A binder for the paired amphipathic helix protein Sin3a from Mucorales faces a problem of mixed chemistry. The helical site combines nonpolar side chains, which favor burial, with charged and polar ones, which need water or a suitable partner.

Target sequence: MDITEEHTKVIKQKDALTFLDDVRSEFPDDNNKVYQEFIAIMVDFRTKEIGTKQVLERTMQLFMGHHSLIQNFLQFLPPGHVLQKPKDLHDSTCIEITTPSGDLIIVDSTRGIVE

Starting binder: QQQQEEEERERLEREGQRRLNKFFKRLIARIVSNMSEEQIKAFFIKQFGLDALPNVDPEEIARRLRSAKTAEELEEILDEILEELEEEKRRRRQ

Every structure and outcome here is a computed view of the interface, not a laboratory result. Each variant carries swaps in the binder and is compared with the parent, the best design so far.

## Variant 1: positions 19, 83 and 93

Looking at R19→T, E83→K and R93→H, the predicted binding verdict is neutral, and the parent stays. Threonine keeps the arginine's contact with target P78 and adds L77. In binder helix 4, E83 and R93 only graze target R46 and E49, and their replacements find no steady partner, so there seems little to lose.

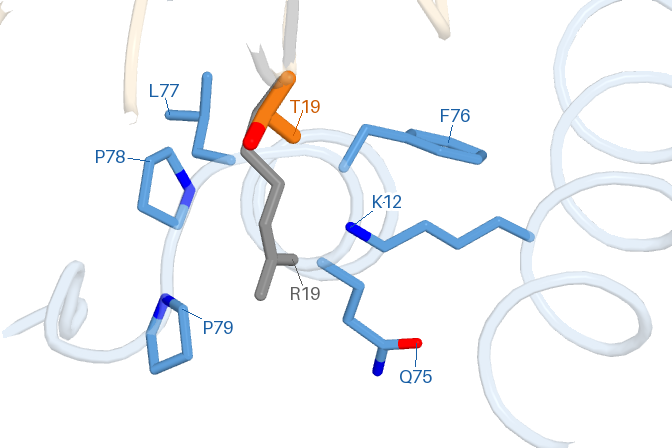
R19→T near target L77 and P78, with the old side chain gray, the new one orange and target residues blue. The close-ups each come from a single predicted structure, whose polar contacts are dashed; some don't hold up in repeat predictions, and the text doesn't count them.

## Variant 2: positions 12, 15 and 21

Model output for L12→F, E15→D and N21→S: essentially unaltered binding, so the parent stands. In binder helix 1, phenylalanine keeps target P100 and trades S101 for P78 and H81. Aspartate still meets target P78, while serine loosens the contact with target F45. These small shifts may offset one another.

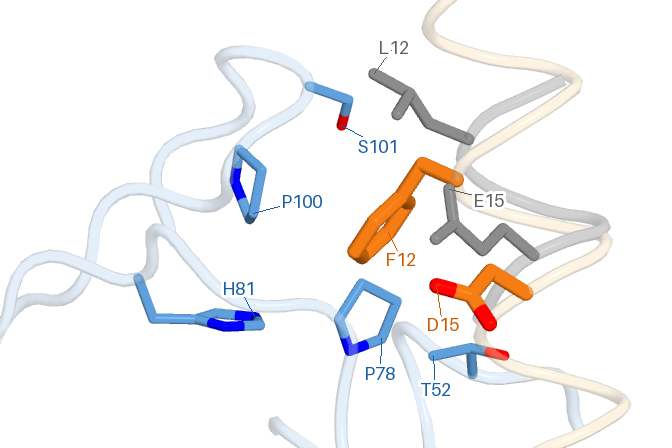
L12→F and E15→D near target P78, H81, P100 and S101.

## Variant 3: positions 83 and 86

The predicted outcome of E83→D and E86→Q for target engagement is an improvement, and this variant becomes the parent. The shorter D83 forms a salt bridge with target R46. Q86 gives up the glutamate's bridges to target R46 and K48, but hydrogen-bonds to R46 and lies against T47 and K48. Binder R93 also gains a bridge to target E49. The rearranged polar network may fit better, though neither swap can be credited alone.

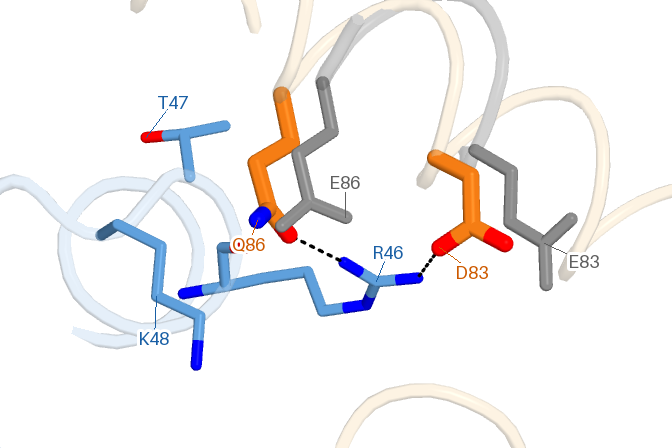
E86→Q and E83→D beside target R46, T47 and K48.

## Variant 4: positions 21, 23 and 82

For N21→D, F23→R and L82→E, the computed verdict is strongly unfavorable, and the parent remains. The variant cannot be placed reliably on the target. In the parent, F23 sits among target A16, F38, M42 and F76, while N21 meets target F45 and L82 meets R46. Burying arginine in a nonpolar pocket is a plausible cause, but all three swaps introduce charge.

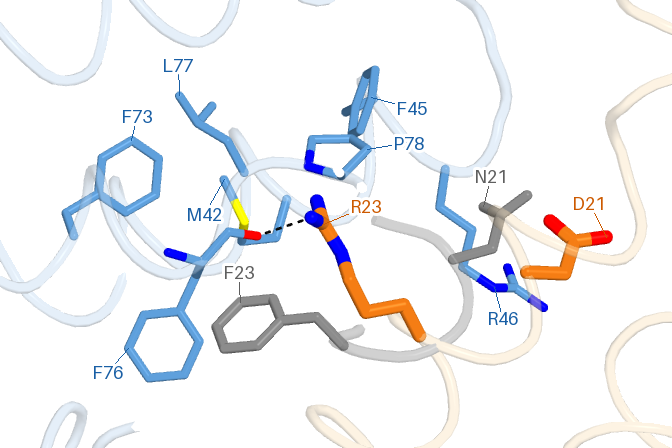
F23→R and N21→D near target M42, F45, F73 and F76.

## Variant 5: positions 26, 47 and 82

The model reports impaired binding for R26→H, Q47→H and L82→Y, so none is kept. In binder helix 2, histidine 47 keeps target I39 and adds V43 but loses the glutamine's hydrogen bond to Q36. Position 26 stays peripheral, and tyrosine 82 still meets target R46. Binder helix 1 gains contacts through F24 but loses others to target T52, P78 and P100, suggesting a less favorable seating.

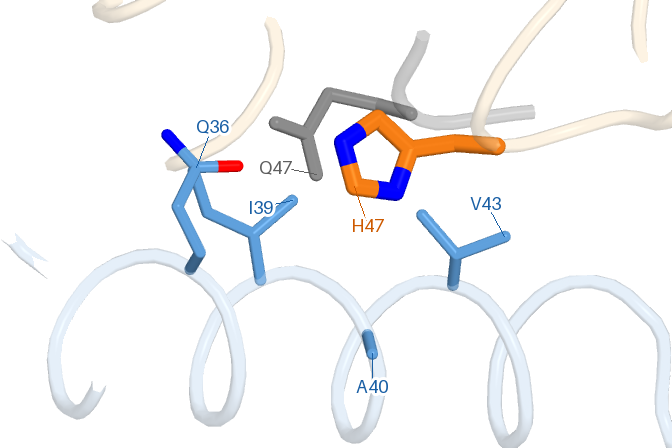
Q47→H beside target Q36, I39, A40 and V43.

## Variant 6: positions 20 and 82

The expected outcome of L20→N and L82→R is a large loss, leaving the parent in place. No convincing complex emerges. Binder L20 normally nestles among target F45, T52, V55, F73 and L77, where an amide would probably shed water with little compensation. Arginine 82 could also repel target R46, which the leucine touches.

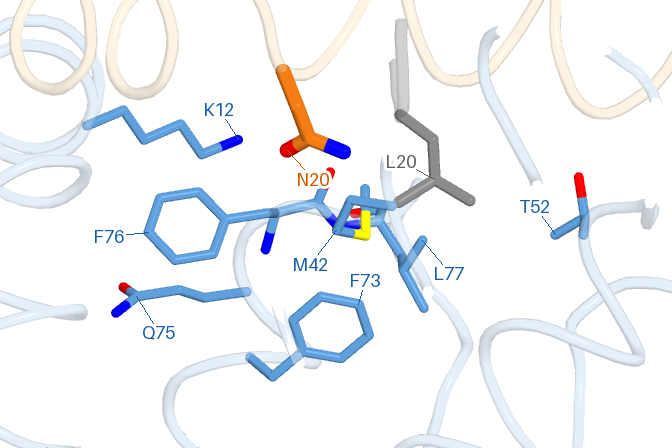
L20→N, with the variant laid onto the parent's pose, near target M42, T52, F73 and L77.

## Variant 7: positions 19 and 23

Looking at R19→W and F23→W, the predicted verdict is unfavorable, and both are dropped. W19 meets target P78 as arginine does. W23 keeps the phenylalanine's neighbors and adds target F19 and F73, but binder L20 loses target V55. The larger ring may crowd the pocket, so broader contact need not mean better fit.

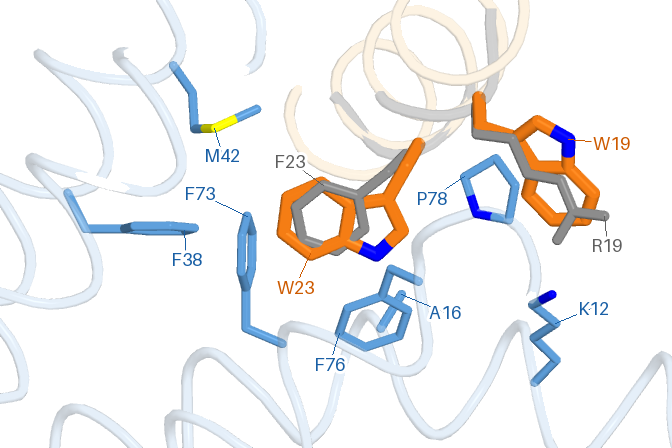
F23→W and R19→W near target F38, M42, F73, F76 and P78.

## Variant 8: positions 26, 30 and 93

Model output for R26→L, R30→N and R93→M: about the same binding, with no change of parent. Leucine turns a glancing contact into packing against target I11, K12 and Q13. Asparagine keeps target L17 and hydrogen-bonds to the Q13 backbone. Methionine forfeits the salt bridge to target E49, perhaps canceling those gains.

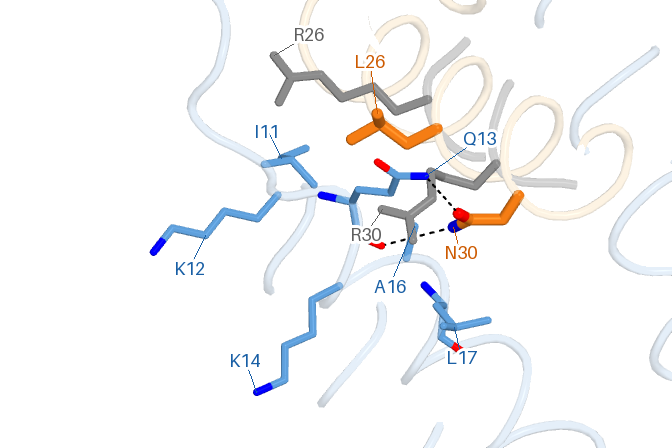
R26→L and R30→N near target I11, K12, Q13 and L17.

## Variant 9: positions 17 and 83

Q17→L and D83→E bring no clear change in predicted engagement, and the parent is retained. Leucine keeps target F45 and adds G51 and T52. Restoring glutamate removes the bridge from position 83 to target R46, and binder R93 loses its bridge to E49. New hydrogen bonds from binder N21 and Q86 to those same target residues may compensate.

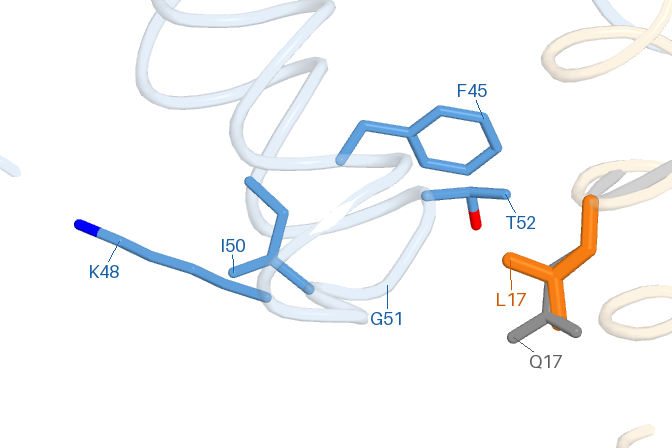
Q17→L beside target F45, G51 and T52.

## Variant 10: positions 79 and 93

For D79→Y and R93→L, the modelled verdict is unfavorable, so the parent holds. Neither new side chain touches the target steadily. The faint contact of D79 with target R46 and the bridge from R93 to target E49 disappear, as does binder K89's contact with target T47. Variants 8 and 9 tolerate losing that bridge, so it is unlikely to be the whole explanation.

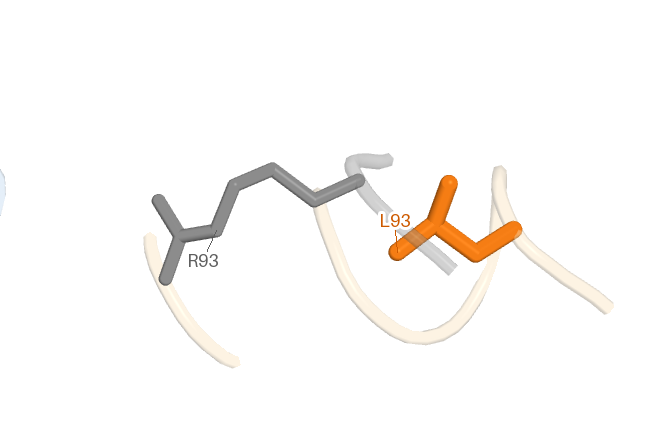
R93→L, with the old binder laid onto the new pose and no target residue close enough to draw.

## Variant 11: positions 23 and 48

The model indicates severely impaired binding for F23→Y and F48→D, and neither is adopted. The variant has no dependable placement. Tyrosine brings a hydroxyl to the nonpolar pocket around target F38 and M42, while aspartate replaces a ring resting against target V43 and T47 with a charge. Either could be costly to bury.

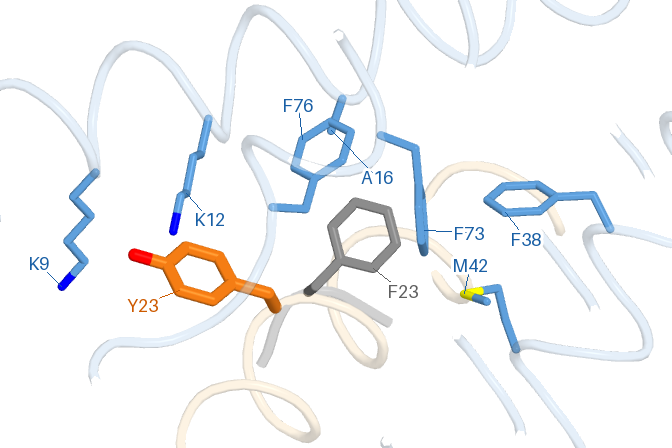
F23→Y among target A16, F38, M42 and F76.

## Variant 12: positions 15 and 27

The computed outcome of E15→W and L27→S is a large loss, and the parent is unchanged. Tryptophan adds target P79 to P78, but serine, while still touching target L20, no longer reaches F38. Binder R30 gains a bridge to target D21, whereas binder R9, L12 and R19 lose target D103, P100 and P78. An underfilled hydrophobic patch or the bulky ring may shift helix 1.

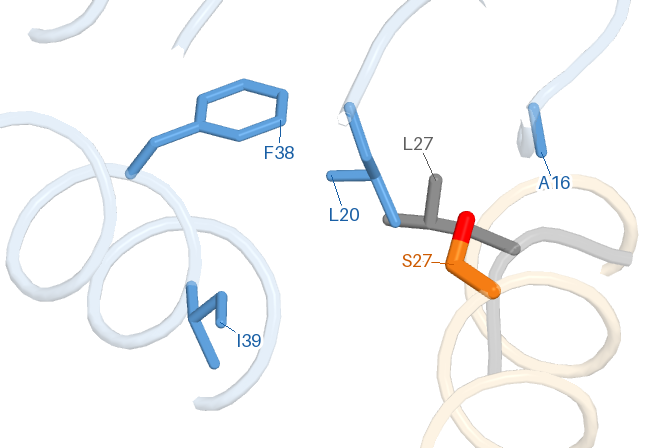
L27→S near target A16, L20, F38 and I39.

## Variant 13: positions 46 and 86

Looking at K46→N and Q86→F, the predicted verdict is unfavorable, so both are discarded. Asparagine loses the lysine's slight contact with target Q36. Phenylalanine still lies against target T47 and K48 but cannot make the glutamine's hydrogen bond to R46, which suggests that position 86 benefits from a polar group.

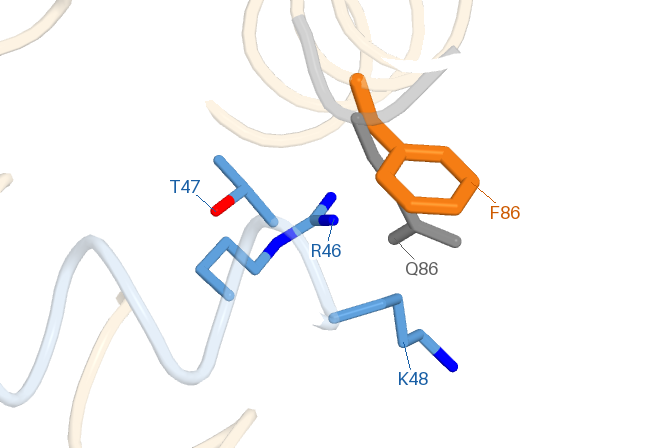
Q86→F beside target R46, T47 and K48.

## Variant 14: positions 23 and 47

Model output for F23→L and Q47→Y: improved binding, making this the new parent. Leucine keeps target M42 and F76, leaves A16 and F38, and reaches F73. Tyrosine lies against target I39 and A40, and although the glutamine's hydrogen bond to target Q36 goes, binder K46 forms one. Given the arginine, tryptophan and tyrosine variants, position 23 may prefer a compact nonpolar group, but no variant isolates it.

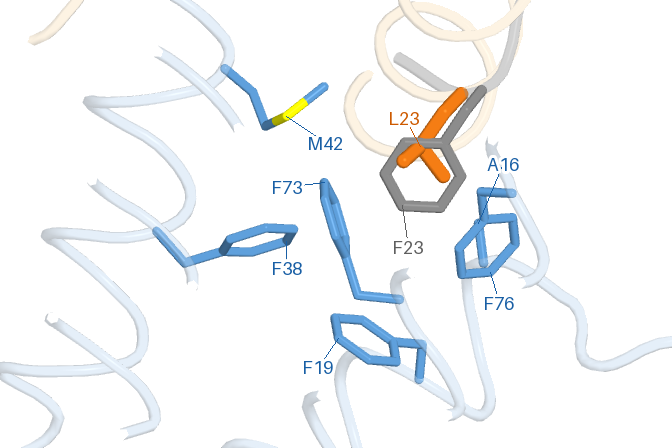
F23→L among target F38, M42, F73 and F76.

## Variant 15: positions 16, 24 and 89

The predicted outcome of G16→A, F24→L and K89→Y is an improvement, and all three pass into the parent. Alanine, which also favors helices, firms up glycine's marginal contact with target T52 and P78. Leucine keeps target M42 and R46 while releasing V43, and tyrosine settles against target T47, which the lysine only brushes. Binder Q86 and R90 also reach target E49. A closer overall fit may explain the gain.

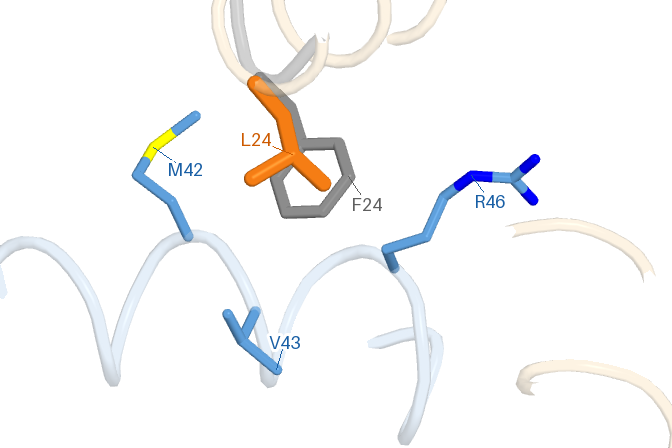
F24→L beside target M42, V43 and R46.

## Variant 16: positions 16 and 20

For A16→M and L20→Q, the computed verdict is strongly unfavorable, and the parent stays. Methionine extends to target F45 and L77. Glutamine keeps target F45 but exchanges T52, V55 and L77 for M42 and F73, and binder R9 loses its bonds to target S101 and D103. As in variant 6, an amide at position 20 probably suits these nonpolar surroundings poorly, though methionine's bulk may contribute.

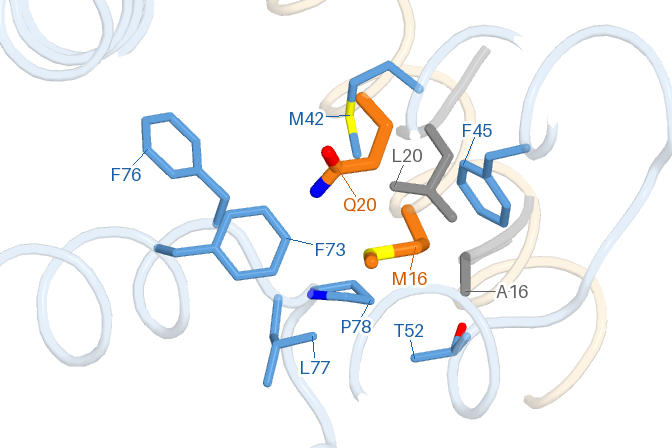
L20→Q and A16→M near target M42, F45, T52, F73 and L77.

## What the target asks of a binder

The best design is variant 15, which carries G16→A, F23→L, F24→L, Q47→Y, E83→D, E86→Q and K89→Y. It has a confidently modelled interface and is predicted to bind far better than the start.

Final binder: QQQQEEEERERLEREAQRRLNKLLKRLIARIVSNMSEEQIKAFFIKYFGLDALPNVDPEEIARRLRSAKTAEELEEILDEILDELQEEYRRRRQ

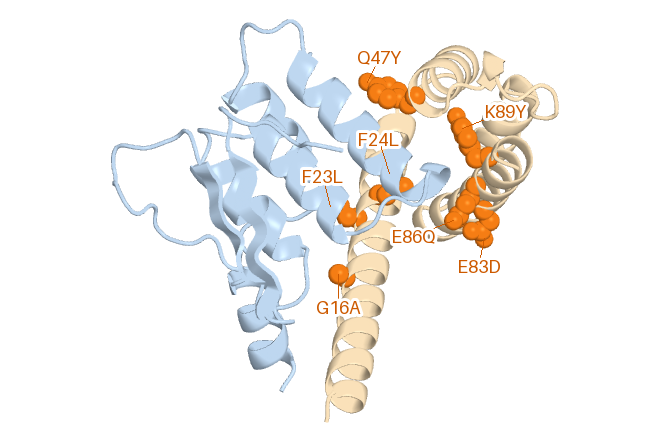
The final complex, with the target pale blue, the binder pale orange and side chains that differ from the start as orange spheres.

The predictions favor a nonpolar face on binder helix 1. Leucines at 20, 23, 24 and 27 cover the target surface that includes F38, M42, F45, V55, F73 and F76, with a small alanine at 16 and isoleucine at 31 on either side. In helix 2, aromatic residues at 43, 47 and 48 cover target I39, V43 and T47.

Around this core, they favor complementary polar groups: binder D83 and Q86 for target R46, binder R90 and R93 for target E49, and binder R9 for target D103. Binder Y89 adds packing against target T47.

Since every swap is tested alongside others, the cautions are inferences. The predictions disfavor polar or charged groups at binder positions 20, 23, 27 and 48, extra bulk at 23, and removal of the hydrogen-bonding group at 86.